Biochemist: The target is a DUF2845 domain-containing protein from Pseudomonadota.

Target sequence: MRVRTFLLAVALVCGAPYAHGETLRCGSVLIERGAMRAYVLAKCGEPTSRSEISEPVRARRANGTTYVIGTTTREVWHYERGYGKLPATLTFSEGVLKEIRFGN

Starting minibinder: MSKEEIVREVIEEFKIKQPVEFEVNDEYVKIRIGERYYTHYFGNGVKDLERFRELAEMFLELIKEVERQ

The two are predicted to dock like this:
């Protein structure tokens, strides 16, 4: 049963950036891209401030005209994190964390 | 100077080319550009007008970035 050292076999692609997104530590957990909004709220608490971006979603008819079928929402959360730490900015699309940035 | 006047000044400073409508109260600033709505929630009470202006400027930077894409 030993087995699957599957990690080592992939070390060959050195030319491609191996980009893990940034992570944010909240207490004992690490938050990373893909986290659900509600989970981040539960683990990290309320942001210092937040912004919302809303716009309509349109579909096309066969004749080329469009009509509204819904709304997309993006959220940007800002966490100020105390002395010696850069602020964190979290971007959510449709309730899913897409980006973590540090700094202003 | 009022919060409304501050937001108006900040909008003008960012030189947004499209018509801009906005609404300001104690809870939020809401800005509409075309079919997009942007809302910044200040949390409970931003009393210091200098801090309010800083937050409004950060908010307009976000808006400018989204509109630029």
């Amino acid at each position: 049963m030993r087995v699957r050292t599957f990690l080592l076999a992939v070390a060959l692609v050195c030319g491609a950036p191996y980009a893990h997104g940034e992570t944010l530590r909240c207490g004992s957990v690490l938050i990373e891209r893909g986290a659900m909004r509600a989970y981040v709220l539960a683990k990290c608490g309320e942001p210092t401030s937040r912004s919302e971006i809303s716009e309509p979603v349109r579909a096309r008819r066969a004749n080329g005209t469009t009509y509204v079928i819904g709304t997309t929402t993006r959220e940007v959360w800002h966490y100020e994190r105390g002395y010696g730490k850069l602020p964190a900015t979290l971007t959510f699309s449709e309730g899913v964390l897409k980006e973590i940035r540090f700094g202003n | 100077m009022s919060k409304e006047e501050i937001v108006r000044e900040v909008i003008e400073e960012f030189k947004i080319k499209q018509p801009v409508e906005f609404e300001v109260n104690d809870e939020y600033v809401k800005i509409r550009i075309g079919e997009r709505y942007y809302t910044h929630y200040f949390g409970n009470g931003v009393k210091d007008l200098e801090r309010f202006r800083e937050l409004a400027e950060m908010f307009l930077e976000l808006i400018k970035e989204v509109e630029r894409q």

Structural biologist: Every structure and binding outcome here is predicted by computation rather than measured.

Biochemist: What do the binder swaps R to K at position 36 and M to W at position 58 do?

Structural biologist: They are predicted to impair binding. On the binder's third strand, K36 keeps arginine's packing and salt bridge with target E55 and avoids its closeness to the like-charged target R74. On the second helix, W58 only grazes target S51 and H78, much as methionine grazes H78. These contacts don't explain the decline. The starting design remains the parent, the best so far.

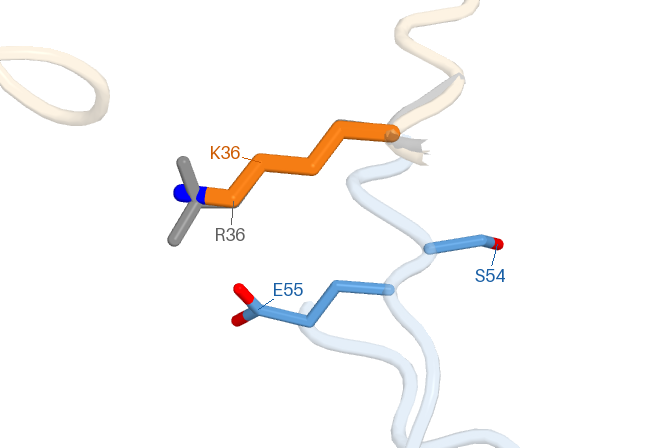
R to K at position 36 near target S54 and E55, with the old binder overlaid on the new pose, the old side chain gray, the new orange and target residues blue. These views use one predicted model apiece and draw its polar contacts as dashes; only those that persist from model to model count as bonds in the text.

Biochemist: And Y to W at position 37, with H to R at position 40?

Structural biologist: That gives a poorer predicted binder. Both sit on the third strand. W37 retains the backbone hydrogen bond to target S54 and adds packing there. R40 rests against target S49 but loses histidine's hydrogen bond to target S51, which may outweigh the extra packing.

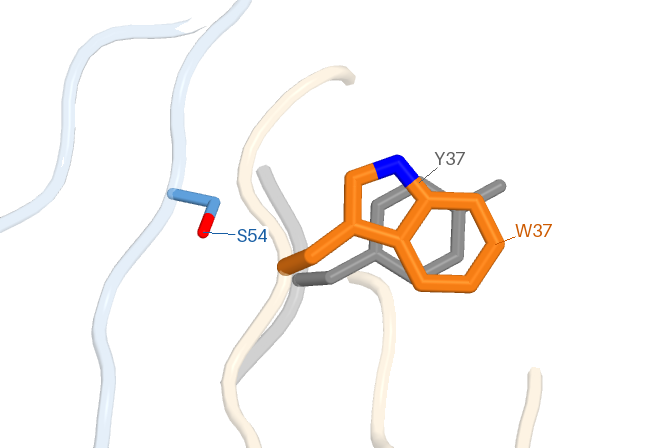
Y to W at position 37, beside target S54.

Biochemist: What about E to R at position 35, plus Y to N at position 41?

Structural biologist: The pair is computed to be strongly unfavorable, and no reliable pose emerges. In the parent, loop residue E35 lies against target P56 and forms a salt bridge with target R58, while strand residue Y41 packs against target R50 and E52. Arginine could repel R58, and asparagine offers less packing surface, but their effects can't be separated.

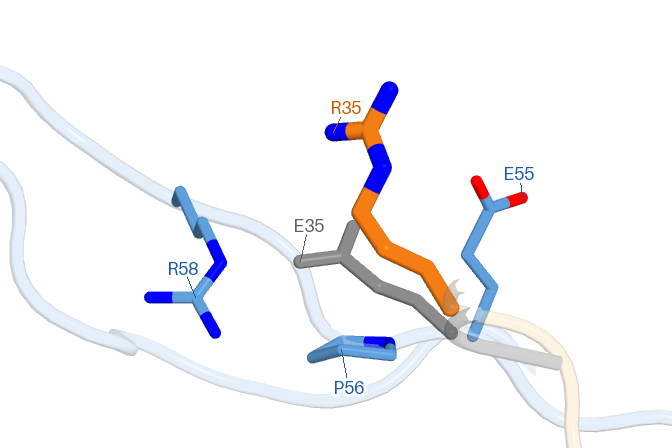
E to R at position 35, with target E55, P56 and R58.

Biochemist: Suppose we have E to F at position 35 and Q to F at position 69?

Structural biologist: This trial is predicted to impair binding. F35 still touches target P56, but an uncharged ring cannot form the salt bridge with target R58, a plausible cost. At the binder's tail, F69 loses glutamine's faint contact with target R74.

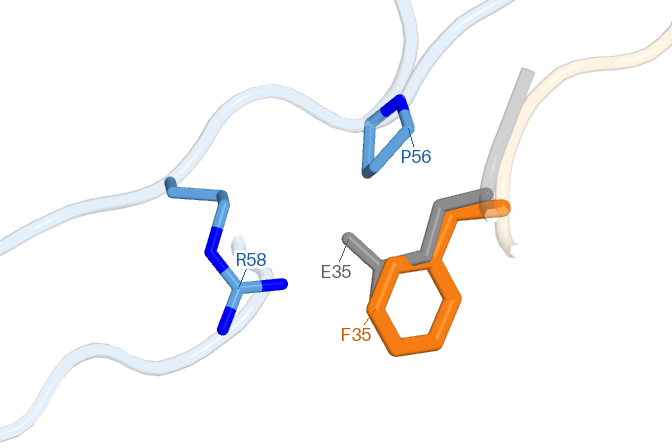
E to F at position 35, near target P56 and R58.

Biochemist: How does E to R at position 35 fare alongside L to R at position 62?

Structural biologist: It makes a much poorer predicted binder, with no trustworthy pose. The parent's L62, on the second helix, nestles against target I53 and V76. A charge probably suits that hydrophobic patch badly, and R35 again puts a positive residue where the partner of target R58 sits. Either could be responsible.

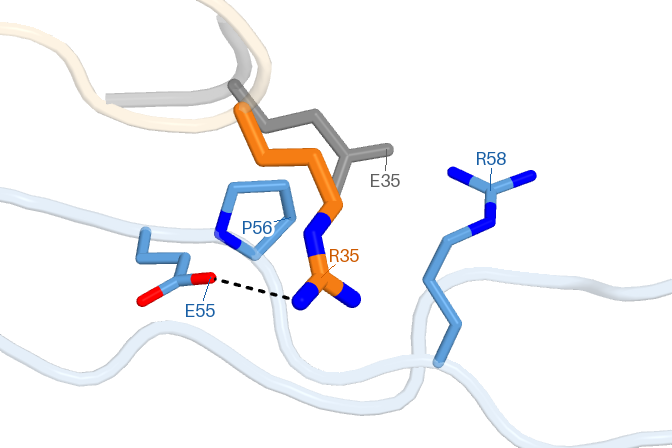
E to R at position 35, alongside target E55, P56 and R58.

Biochemist: What happens with Y to T at position 41 alone?

Structural biologist: The swap is computed to be unfavorable. The backbone hydrogen bond to target R50 survives, and binder H40 gains a hydrogen bond to target S49. But short threonine lacks the ring's packing against target R50 and E52, which likely accounts for the decline.

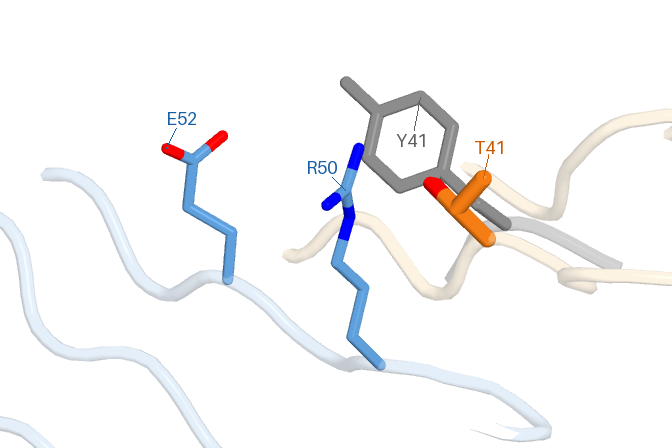
Y to T at position 41, with target R50 and E52.

Biochemist: And Y to E at position 41, with Q to D at position 69?

Structural biologist: Together they are predicted to impair binding. E41 keeps its backbone bond and packing with target R50 but leaves target E52, a fellow acid. D69 makes no lasting contact. Binder H40 again bonds to target S49, while binder L62 comes away from target V76. Reduced packing is a possible cause.

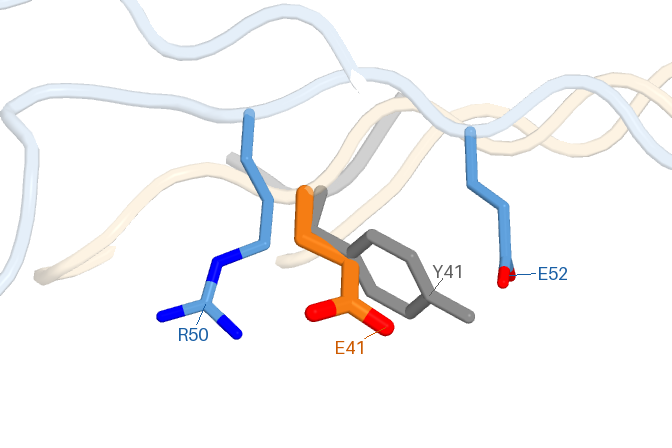
Y to E at position 41, next to target R50 and E52.

Biochemist: What comes of R to M at position 36 and Y to H at position 37?

Structural biologist: A far poorer predicted binder. Neutral M36 touches target E55 without the salt bridge, while H37 preserves the backbone bond to target S54. The pose moves: binder Y38 engages target S51 and binder R51 meets target H78, but binder F59 and L62 lose target S51 and V76, respectively. The missing charge pair and helix packing may both matter.

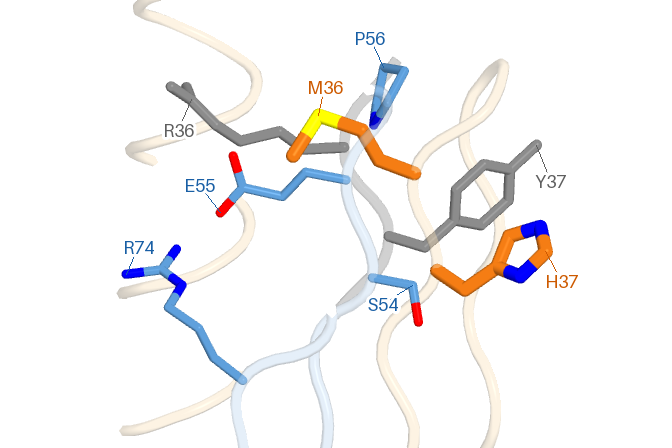
R to M at position 36 and Y to H at position 37, with target S54, E55, P56 and R74.

Biochemist: What does I to A at position 63 do?

Structural biologist: It is predicted to improve binding, and this design becomes the parent. Neither residue at this second-helix position touches the target consistently, so the contacts offer no explanation. Alanine favors helices, so an effect through the binder's own fold is conceivable.

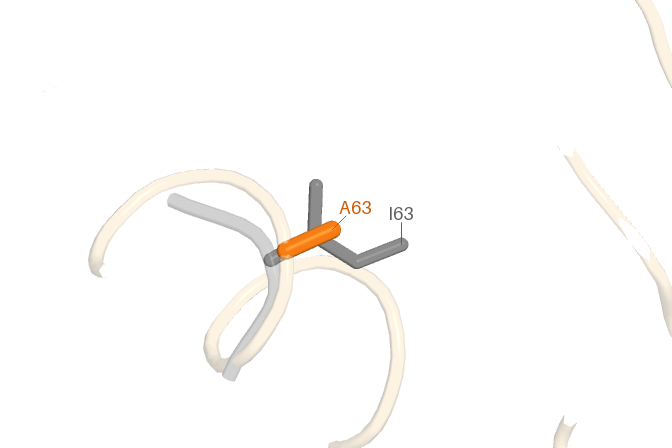
I to A at position 63, with no target residue close enough to draw.

Biochemist: How does Y to T at position 41 behave on this parent?

Structural biologist: Here it is computed to be strongly unfavorable. Again the backbone bond to target R50 persists while packing against target R50 and E52 disappears. This time binder H40 gains no bond to target S49, perhaps contributing to the steeper drop.

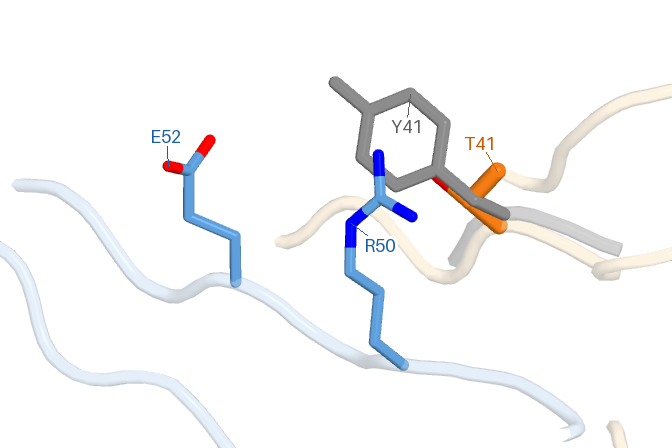
Y to T at position 41, beside target R50 and E52.

Biochemist: What about Y to F at position 38 and E to R at position 61?

Structural biologist: The result is a poorer predicted binder. On the strand, F38 keeps tyrosine's contact with target I53 and adds target S51. Helix position 61 stays off the interface. The pose shifts, bringing binder Y37 against target S54 and binder L55 against target V76. However, binder E35 loses its salt bridge, and binder F59 and L62 lose target S51 and V76. Even a conservative swap and a noncontacting one can apparently disturb the fit together.

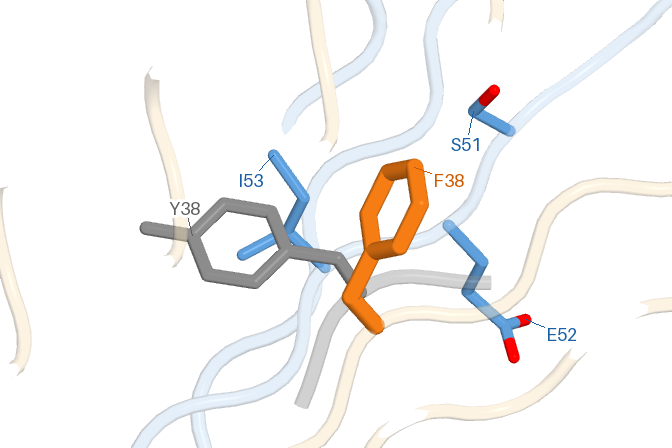
Y to F at position 38, with target S51, E52 and I53.

Biochemist: And E to Q at position 35 by itself?

Structural biologist: That is predicted to impair binding. Glutamine is similar in size and still packs against target P56, but it forms no salt bridge with target R58. This isolates the negative charge as the likely asset, consistent with the phenylalanine and arginine trials.

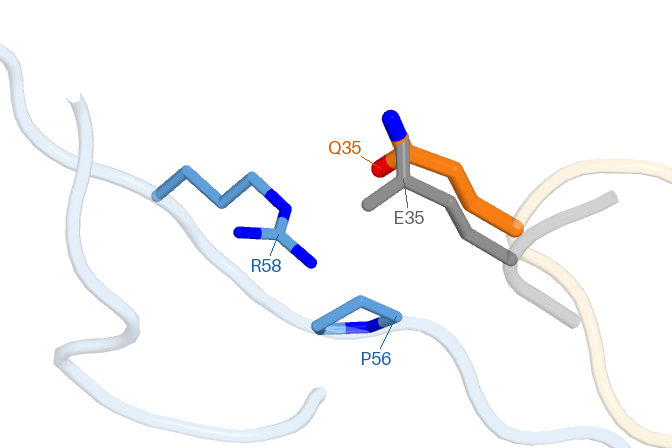
E to Q at position 35, near target P56 and R58.

Biochemist: How about H to T at position 40, with M to I at position 58?

Structural biologist: These yield a better predicted binder, and both enter the parent. T40 keeps the hydrogen bonds that histidine makes in the preceding parent, to target S51 and the backbone of target R50, and adds packing against S51. I58 settles against target H78, where methionine has no stable contact. Compact, branched side chains may fit more snugly, though neither swap can be credited alone.

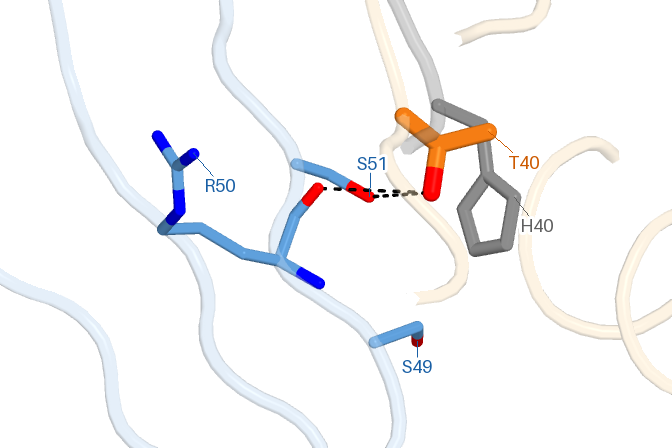
H to T at position 40, with target S49, R50 and S51.

Biochemist: What is the effect of R to Y at position 36?

Structural biologist: It is predicted to impair binding severely, leaving no dependable pose. Tyrosine cannot reproduce arginine's salt bridge with target E55. With the methionine trial, that suggests positive charge matters here, although the lysine trial shows that keeping it is no guarantee.

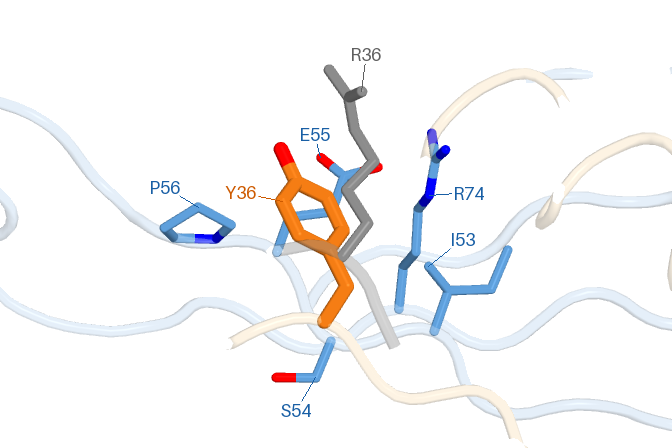
R to Y at position 36, with target I53, S54, E55, P56 and R74.

Biochemist: And Y to A at position 37, plus L to K at position 62?

Structural biologist: The combination is computed to be unfavorable. A37 maintains the backbone bond to target S54. K62 abandons target I53 and V76 to lie against target H78 and T89, hydrogen bonding to the latter, and binder E65 gains a salt bridge with target R101. The new polar contacts seem not to repay the lost hydrophobic packing, though removing the Y37 ring may also count.

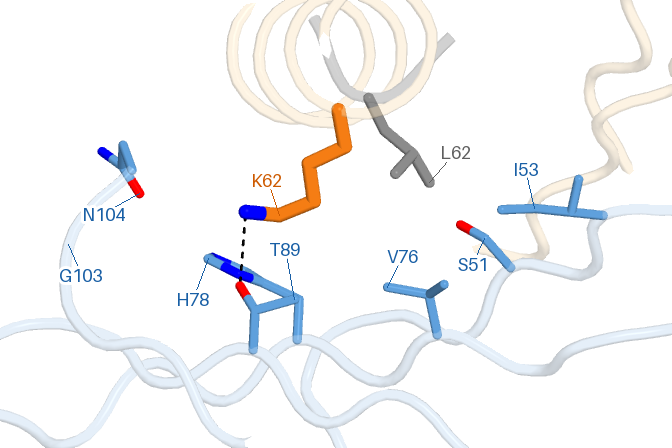
L to K at position 62, with target residues including I53, V76, H78 and T89.

Biochemist: What about Y to T at position 41, with G to A at position 43?

Structural biologist: This pair is predicted to improve binding, and both swaps are kept. T41 holds the backbone bond to target R50 but gives up packing there. In the following loop, glycine only brushes target T48, whereas A43 packs against it and forms a backbone hydrogen bond, apparently extending the strand pairing. Binder L55 also reaches T48, and binder R36 no longer crowds target R74. Since T41 alone is computed to be unfavorable on earlier parents, A43 plausibly helps, but it is never tested separately.

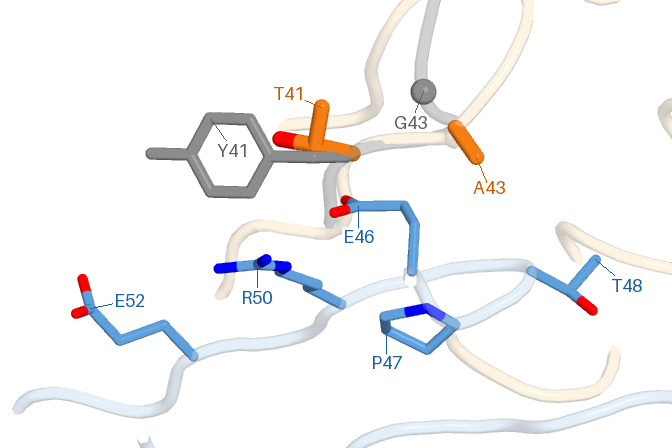
Y to T at position 41 and G to A at position 43, with target E46, P47, T48, R50 and E52.

Biochemist: Which design is best overall?

Structural biologist: That last one, a far better predicted binder than the start, with a confidently modelled interface. It carries T40, T41, A43, I58 and A63.

Final sequence: MSKEEIVREVIEEFKIKQPVEFEVNDEYVKIRIGERYYTTTFANGVKDLERFRELAEIFLELAKEVERQ

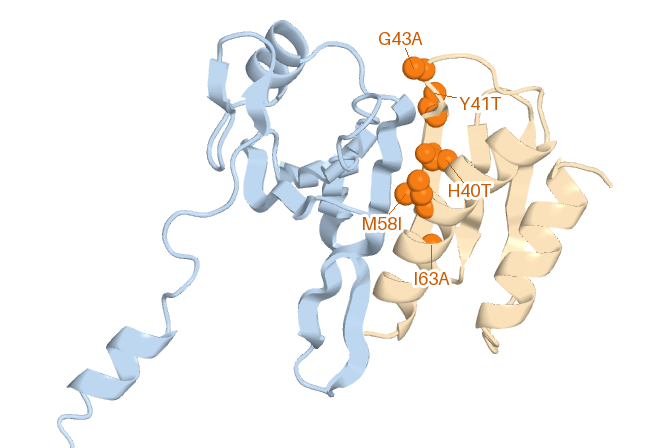
The final complex, with the target pale blue, the binder pale orange and side chains differing from the start as orange spheres.

Biochemist: So what does this target want from a binder?

Structural biologist: The predictions favor a strand paired with the target's, with binder positions 37, 39, 41 and 43 making backbone bonds to target S54, E52, R50 and T48. At one end, they favor an acid at binder position 35 for target R58 and arginine at 36 for target E55. Further along, they favor a compact hydrogen-bonding residue at 40 for target S51 and alanine at 43 against target T48.

Hydrophobic packing supports this: binder Y38 on target I53 and, from the helix, L55 on target T48, I58 on target H78, F59 on target S51 and L62 on target I53 and V76. Binder R51 adds a salt bridge with target E80, and alanine is preferred to isoleucine at the noncontacting position 63.

The predictions argue against neutralizing binder positions 35 or 36, reversing the charge at 35, placing a positive charge at 62, or removing the ring at 41 without new contacts nearby.